# An antibody Fv against a Duganella DUF4160 protein

The target was a DUF4160 domain-containing protein from Duganella, possibly just one domain of it.

Target sequence: MPAILRYKGYKFFFFSNEGLPREPVHVHVQGQGGLAKIWIEPEVTAAHSSGIPAKTMRELVRFVAEHRDYFIDMWKEYFDD

Starting Fv, numbered sequentially along each chain: VH: QVQLVQSGAEVKKPGSSVKVSCKASGGIDSRYTTSWVRQAPGQGLEWMGWIAPHHRIPNYAQKFQGRVIITADESSNTAYMELNSLKSEDTAVYYCAKRGTRIKNTGGKKTRIRFDIWGQGTMVTVSS VL: DIVLTQTPLSLPVSLGDQASISCRSSQSLLNSNGNSFLHWYLQKPGQSPKLLIYKASNRASGVPDRFSGSGSGTDFTLKISRVEAEDLGVYFCSQDYDIMDTTFGAGTKLELK

Predicted complex (target, then binder):
């Protein structure tokens, strides 16, 4: 699974089969025994979360929102979008 | 014309630190990552980490975690790599490189074109 | 870590020869779009590395068509149809399938016999 950055002990990554079938841009987050999916398009929102405290999840969503263009750029680079 | 210009060669003692600069000129988008790669004399290439200067989020190779600090100053278009606790095996040429893609439209077709731009390299010699 | 194994490590040639360099990955570099995240660089003596081929088979801008890349997944080949003096140097394959752990092959030195 291609990792695209680490932040506060969490790994942000795409699954290698993303975009087939095509989904809106999103990122997966793994760390500290938890997993999450965060939509990036059309806007940054939590999709699913397991094992991540609610306060931490809000912080991760805010981080993705602050760096939205970065995640979109990395998605386009990786998936040729 | 886009260029990456690195700081000059340095001679260091074991246990010290070095900070290498990499200035981009010619209007390259600061969203493209700046990677640091080193090459010991007569050896291959070794990736150390990268930063996206616009976002200022560094990522480090596991081998260098805890010894390397990669930073960027977007206002001066300059990235920095600092390597601490130097050892003789850290003697190498240190390169910065920027990579990215552009969309090329030719006859209504869109193609993604990868580009890489490398600095000239900075020789760091660590000797007792 | 993804290990890239290049063969040969040294390739003596005469000018005008055809040359072929292999790179094998310890795991597949192929994504769902059919792209292999394997790239080729040339480092001429005293110079920085320069991108030749990206995503297995795409020539970078300004690279002569005597250079070609092929392969997918784990096995990749760089071919030079007629070696010229400017082609001498060290060729590296590189992968960025996992961008937090980019790796390079050990290099293949293309040198005159």
């Amino acid at each position: 699974m291609p990792a695209i950055l680490r932040y506060k002990g969490y790994k942000f990554f795409f699954f290698s089969n993303e975009g087939l079938p095509r989904e809106p841009v999103h990122v997966h987050v793994q760390g500290q025994g938890g997993l999450a999916k965060i939509w990036i398009e059309p806007e940054v929102t939590a999709a699913h979360s397991s094992g991540i405290p609610a306060k931490t999840m809000r912080e991760l969503v805010r981080f993705v929102a602050e760096h939205r263009d970065y995640f979109i750029d990395m998605w386009k680079e990786y998936f040729d979008d | 014309q886009v260029q990456l210009v690195q700081s000059g060669a340095e001679v260091k003692k074991p246990g010290s630190s070095v900070k290498v600069s990499c200035k981009a000129s010619g209007g390259i988008d600061s969203r493209y990552t700046t990677s640091w790669v080193r090459q010991a004399p007569g050896q291959g290439l070794e990736w150390m980490g990268w930063i996206a200067p616009h976002h200022r989020i560094p990522n480090y190779a596991q081998k260098f975690q805890g010894r390397v600090i990669i930073t960027a100053d977007e206002s001066s278009n300059t990235a920095y790599m600092e390597l601490n606790s130097l050892k003789s095996e850290d003697t190498a040429v240190y390169y910065c490189a920027k990579r990215g893609t552009r969309i090329k439209n030719t006859g209504g077709k869109k193609t993604r074109i990868r580009f890489d731009i490398w600095g000239q390299g900075t020789m760091v010699t660590v000797s007792s | 870590d993804i290990v890239l194994t290049q063969t040969p490590l040294s390739l003596p040639v005469s000018l005008g020869d055809q040359a072929s360099i292999s790179c094998r990955s310890s795991q597949s570099l192929l994504n769902s779009n059919g792209n292999s995240f394997l790239h080729w660089y040339l480092q001429k003596p005293g110079q920085s590395p320069k991108l030749l081929i990206y995503k297995a088979s795409n020539r970078a801008s300004g690279v002569p068509d005597r250079f070609s890349g092929s392969g997918s997944g784990t096995d990749f080949t760089l071919k030079i149809s007629r070696v010229e003096a400017e082609d001498l140097g060290v060729y590296f394959c590189s992968q960025d399938y996992d961008i937090m752990d980019t790796t390079f092959g050990a290099g293949t030195k293309l040198e005159l016999k």

All structures and binding effects came from computer modelling, and none was measured.

## Candidate 1

Mutating VH His55 to Asn and VL Met100 to Lys gave a large predicted loss. In the parent, His55 in CDR-H2 hydrogen-bonded to target His67 and lay against it and Tyr70, while Met100 in CDR-L3 covered target Ala3 through Arg6. The candidate could not be placed reliably. Losing a ring and putting a positive charge near target Arg6 were both plausible causes, and the parent was kept.

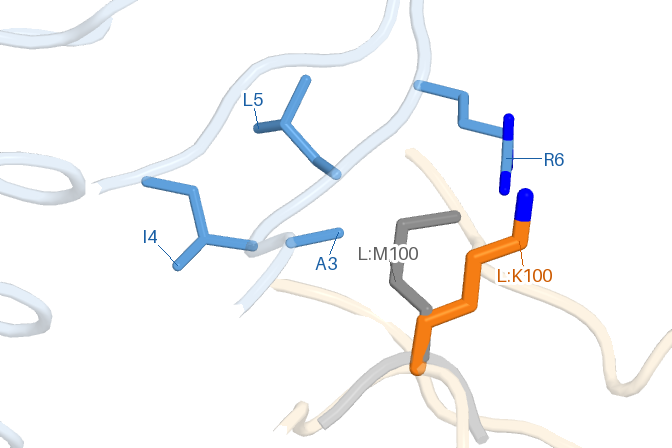
VL Met100 to Lys, overlaid on the parent's pose near target Ala3 through Arg6, with the old side chain gray, the new one orange and target residues blue. Throughout, dashed lines are the polar contacts of just the one model drawn; only those that persist from model to model count as bonds in the text.

## Candidate 2

With VH Arg112 to Ser, the Fv was predicted to bind worse. This CDR-H3 arginine had rested against target Lys76 and Asp80, and no dependable pose emerged without it. Serine probably lacked the reach and charge to suit this largely acidic end of the target, so Arg112 stayed.

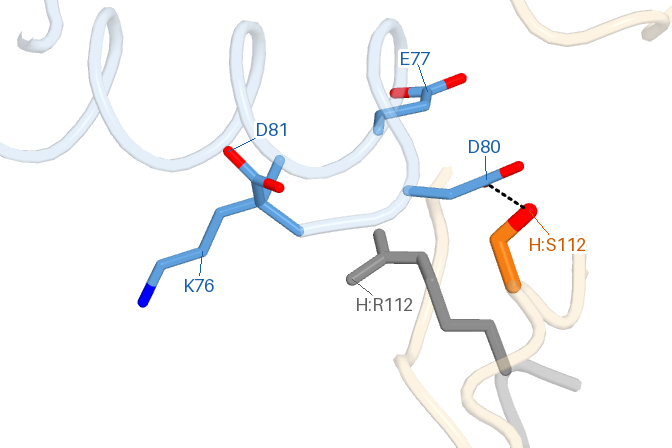
VH Arg112 to Ser, with target Lys76, Glu77, Asp80 and Asp81.

## Candidate 3

VH His55 to Tyr and VL Tyr97 to Phe together left predicted binding about the same. Tyr55 gave up target His67, stayed against Tyr70, and added contact with Asp69 and a hydrogen bond to Asp73. In CDR-L3, Phe97 lay against target Ser16 rather than Tyr78. Gains and losses may have cancelled, and neither mutation was taken forward here.

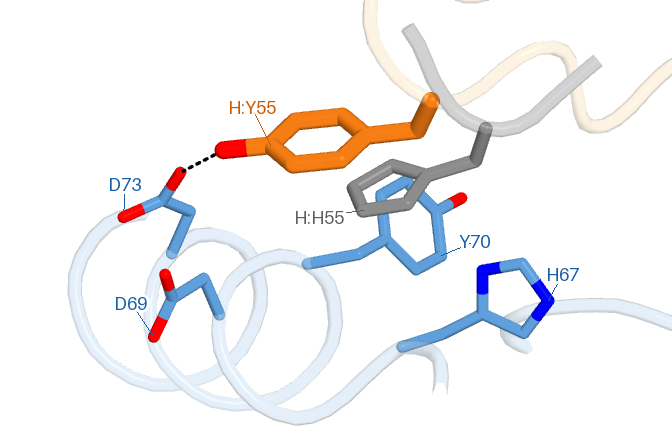
VH His55 to Tyr, with target His67, Asp69, Tyr70 and Asp73.

## Candidate 4

The combination of VL Asn31 to Asp and VL Asp98 to Asn was far inferior by the score. Both original residues had hydrogen-bonded to the target backbone, Asn31 in CDR-L1 at Tyr78 and Asp98 in CDR-L3 at Ala3. The new binding arrangement was uncertain. Aspartate at position 31 could not donate a side-chain hydrogen bond and would have sat near acidic target residues, though its effect was not isolated. The pair was dropped.

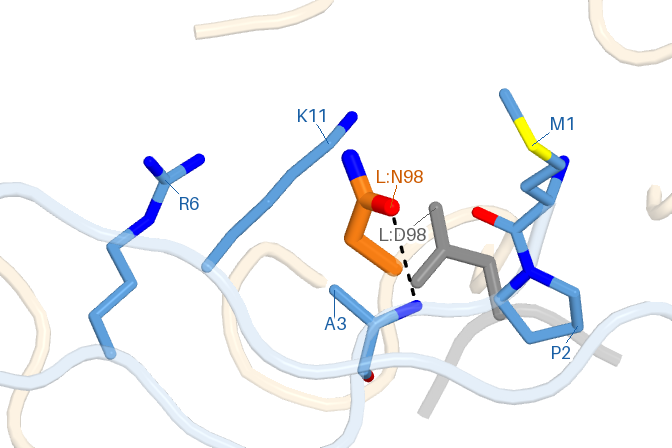
VL Asp98 to Asn, with target Met1, Pro2, Ala3, Arg6 and Lys11.

## Candidate 5

The predicted effect of VL Phe37 to Tyr was negative. The CDR-L1 phenylalanine had pressed against target Tyr78, and adding just a hydroxyl left the complex without a trustworthy pose. The site may have had little room for anything larger, and Phe37 was retained.

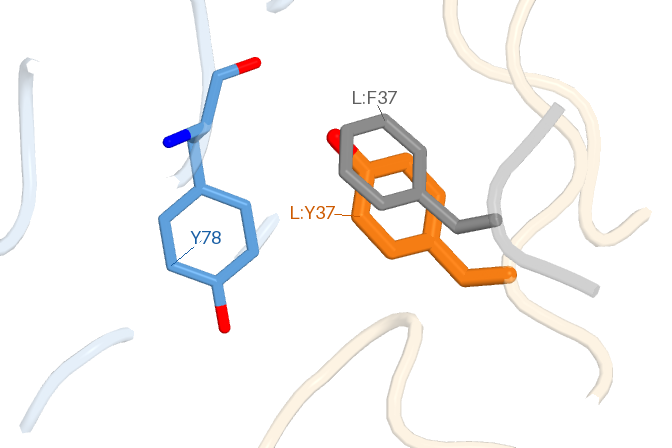
VL Phe37 to Tyr, with target Tyr78.

## Candidate 6

Three VL mutations, Ser32 to Ala, Tyr97 to Trp and Asp98 to Glu, produced no clear predicted change. Ala32 in CDR-L1 lost the side-chain hydrogen bond to target Ser16 but kept the bond between their backbones and the contacts with Asn17 and Leu20. Trp97 moved from target Tyr78 to Ser16, and Glu98 traded the bond to target Ala3 for contact with Met1 and Pro2. VH Ile57 also slipped off target Phe63. The rearrangement offered no advantage, so the parent stood.

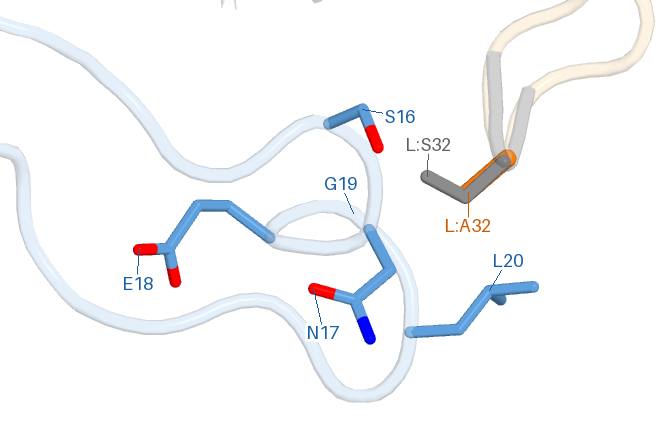
VL Ser32 to Ala, with target Ser16 through Leu20.

## Candidate 7

Changing VH Thr101 to Ile, VL Phe37 to Trp and VL Tyr97 to Phe brought a predicted loss. Thr101 in CDR-H3 had only grazed target Glu77, whereas both VL rings had met target Tyr78. The model did not settle on a convincing complex. Crowding at position 37 would agree with candidate 5, but any of these mutations could have contributed. None was adopted.

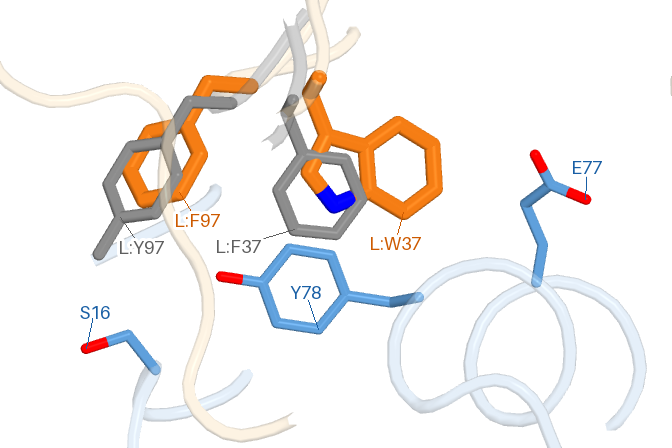
VL Tyr97 to Phe and VL Phe37 to Trp, with target Ser16, Glu77 and Tyr78.

## Candidate 8

With VH Ile57 to Leu and VL Met100 to Ile, the Fv was predicted to bind better. Leu57 in CDR-H2 kept target Phe63 and His67 and also reached Leu5 and Tyr70, bridging the target's early strand and a helix. Ile100 still covered target Ala3 through Arg6 and added Lys11.

Nearby, VH His55 shifted from target His67 to Asp69. VL Tyr97 gained a backbone hydrogen bond with target Tyr78, while VL Asn31 stopped leaning on that residue. A closer hydrophobic fit was a likely explanation, although the two mutations were not separated. This candidate became the parent.

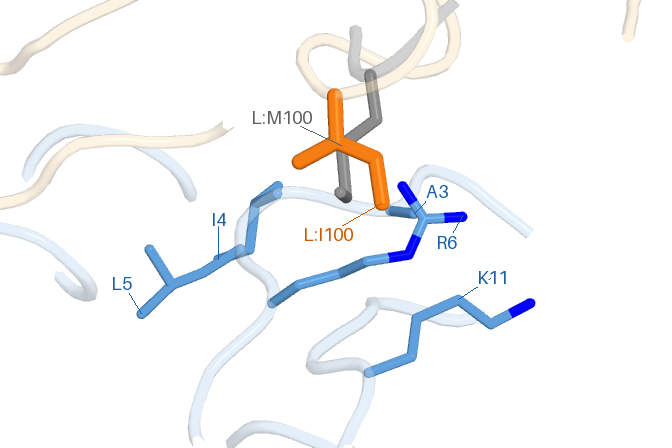
VL Met100 to Ile, with target Ala3 through Arg6 and Lys11.

## Candidate 9

VH His55 to Tyr, VL Asn31 to Ala and VL Asp98 to Asn yielded a predicted gain. Tyr55 kept the contacts with target Asp69 and Tyr70, adding a hydrogen bond to Asp73 and a backbone hydrogen bond with His67. Ala31 replaced a hydrogen bond to target Tyr78 with nonpolar contact. Its neighbours also engaged, VL Ser32 with target Phe79 and VL Asn33 with target Glu77 and Tyr78.

Asn98 held target Ala3 as aspartate had, which pointed toward VL Asp31 as the problem in candidate 4, though the parents differed. All three mutations were carried forward, with their individual shares unknown.

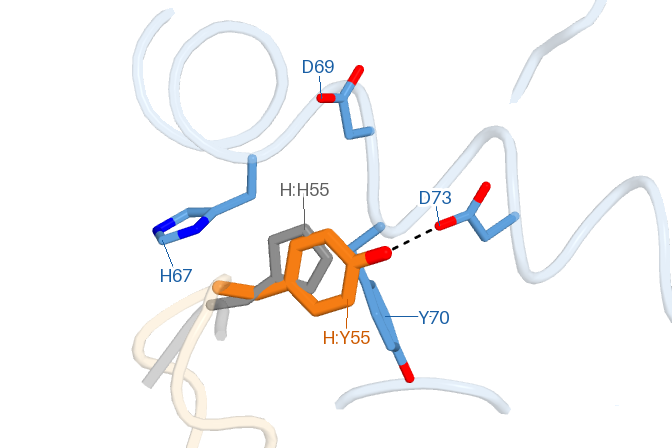
VH His55 to Tyr, with target His67, Asp69, Tyr70 and Asp73.

## Candidate 10

On its own, VL Ile100 to Gln was inferior by the score. Glutamine hydrogen-bonded to target Arg6 and still met Ala3 and Leu5, but lost Ile4 and Lys11. VH Ala52 gained contact with target Tyr70. The polar bond apparently could not replace nonpolar coverage of this strand, so Ile100 remained.

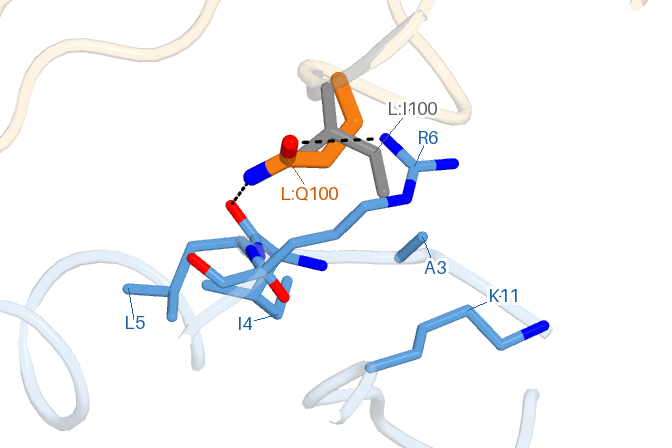
VL Ile100 to Gln, with target Ala3 through Arg6 and Lys11.

## Candidate 11

Mutating VL Ile99 to Pro had a positive predicted effect. Proline kept this CDR-L3 position against target Ile4 and Met74 but lost the backbone hydrogen bond with Ala3. VL Phe37 gained target Glu77, while VH Asn59, VH Arg112 and VL Asn98 lost contact with target Leu5, Asp81 and Ala3, respectively. The contacts did not explain the gain, though proline may have held the loop in a suitable shape. This became the new parent.

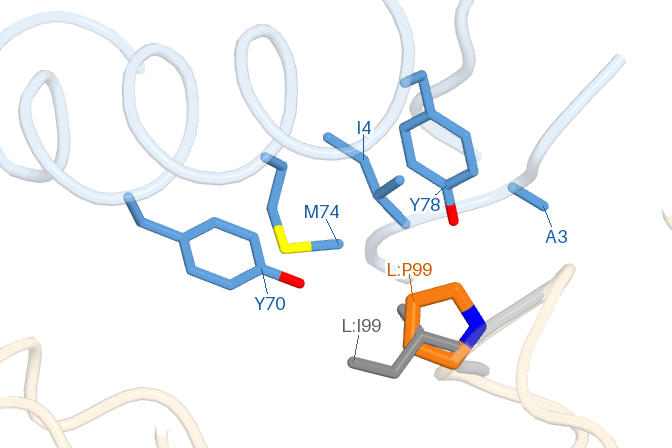
VL Ile99 to Pro, with target Ala3, Ile4, Tyr70, Met74 and Tyr78.

## Candidate 12

A candidate carrying VH Arg56 to Leu, VH Asn59 to Thr and VL Ile100 to Leu was predicted to bind far worse. In CDR-H2, Arg56 had only brushed target His67, and Leu56 made no lasting contact. Thr59 lost asparagine's hydrogen bond to the backbone of target Arg6 and merely skimmed Ile4 and Leu5. Leu100 still covered target Ala3 through Arg6 but lost its own backbone bond with Arg6.

The salt bridge from VH Arg31 to target Asp73 also disappeared, as did the backbone bond between VH Tyr55 and target His67. Weaker anchoring on both strand and helix may have explained the loss, and the set was rejected.

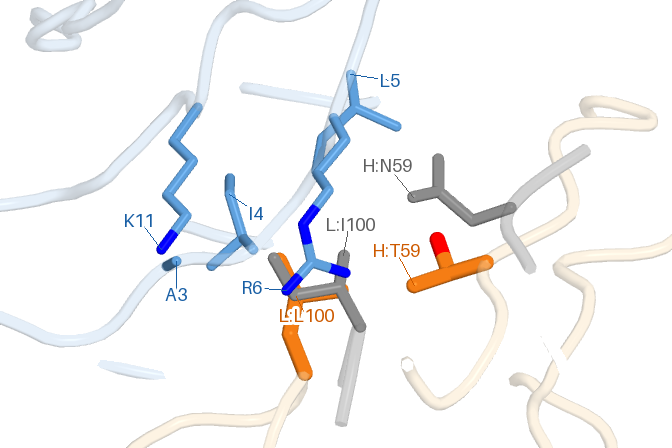
VL Ile100 to Leu and VH Asn59 to Thr, with target Ala3 through Arg6 and Lys11.

## Candidate 13

Pairing VH Leu57 to Gln with VL Tyr97 to His resulted in a predicted loss. Gln57 hydrogen-bonded to the backbone of target Arg6 and touched Tyr7 and Phe63, but left Leu5, His67 and Tyr70. His97 kept the backbone bond with target Tyr78 but no longer lay against it or Pro2.

VH Trp50 picked up target Leu5, but VH Tyr55 lost target Asp69 and its bond to Asp73, and VL Ile100 lost its bond with target Arg6. Both mutations put more polar side chains on largely hydrophobic surfaces, a plausible shared cause. The parent was unchanged.

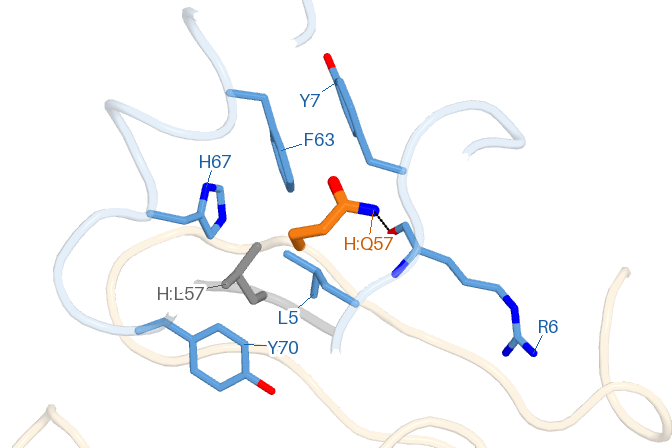
VH Leu57 to Gln, with target Leu5, Arg6, Tyr7, Phe63, His67 and Tyr70.

## Candidate 14

VH His54 to Tyr with VL Tyr97 to Phe was superior by the score. His54 in CDR-H2 had scarcely reached target Asp69, whereas the longer tyrosine lay against it and formed a hydrogen bond. Phe97 preserved the contacts with target Pro2 and Tyr78, including the backbone bond, suggesting that the hydroxyl was dispensable. Tyr54 was the likelier source of the gain, but it was not tested alone. Both mutations entered the parent.

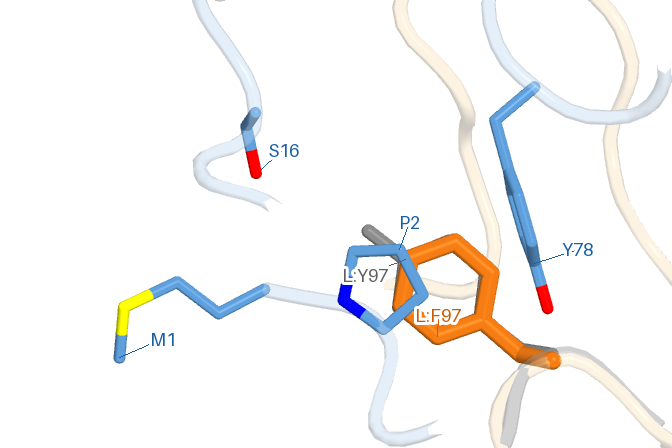
VL Tyr97 to Phe, with target Met1, Pro2, Ser16 and Tyr78.

## Candidate 15

The predicted effect of VH Thr111 to Val and VL Leu30 to Val was neutral. Neither position, in CDR-H3 and CDR-L1 respectively, made sustained contact with the target before or after. A new bond between the backbones of VL Ser32 and target Tyr78 brought no evident benefit, and the parent was retained.

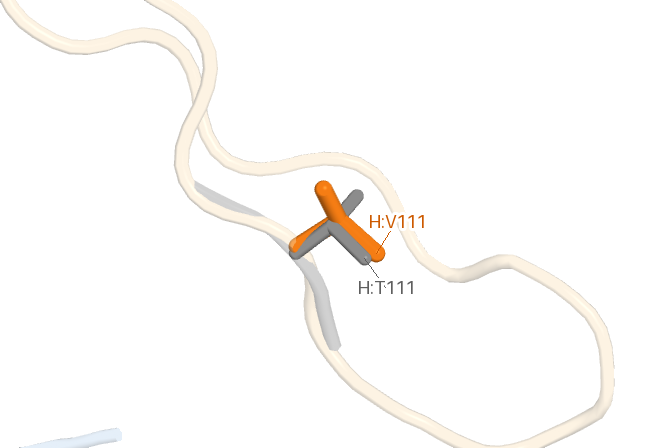
VH Thr111 to Val, with no target residue near enough to be drawn.

## The final design and what the target favors

Candidate 14 was the best overall, with a confidently modelled interface, and was predicted to bind far better than the start. It carried VH Tyr54, Tyr55 and Leu57, and VL Ala31, Phe97, Asn98, Pro99 and Ile100.

Final Fv: VH: QVQLVQSGAEVKKPGSSVKVSCKASGGIDSRYTTSWVRQAPGQGLEWMGWIAPYYRLPNYAQKFQGRVIITADESSNTAYMELNSLKSEDTAVYYCAKRGTRIKNTGGKKTRIRFDIWGQGTMVTVSS VL: DIVLTQTPLSLPVSLGDQASISCRSSQSLLASNGNSFLHWYLQKPGQSPKLLIYKASNRASGVPDRFSGSGSGTDFTLKISRVEAEDLGVYFCSQDFNPIDTTFGAGTKLELK

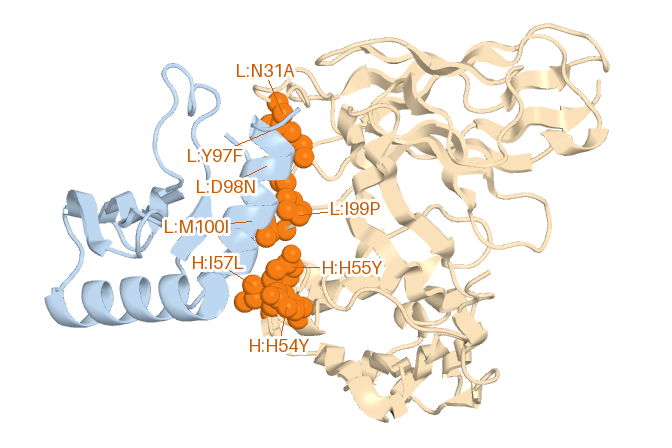
The final complex, with the target pale blue, the Fv pale orange and side chains that differ from the start as orange spheres.

Along target Ala3 through Arg6, the predictions favored nonpolar coverage by VL Pro99 and Ile100, supported by backbone hydrogen bonds. On the neighbouring helix, they favored VH Leu57 bridging to target Leu5 and VH Trp50 against target Tyr70. VH Tyr54 and Tyr55 supplied rings that could also hydrogen-bond to target Asp69 and Asp73, with VH Arg31 adding a salt bridge to Asp73.

Around target Tyr78, the favored arrangement was a small VL Ala31 alongside VL Phe37 and Phe97, with VL Asn33 bonding to the target backbone. Target Glu77 suited positive partners, VH Arg112 and VL Lys55.

Single mutations argued against shortening VH Arg112, adding a hydroxyl to VL Phe37 or placing glutamine at VL position 100. Less certainly, the combinations argued against an acid at VL position 31, polar replacements for VH Leu57 or the ring at VL position 97, and giving up the hydrogen bonds to the backbone of target Arg6.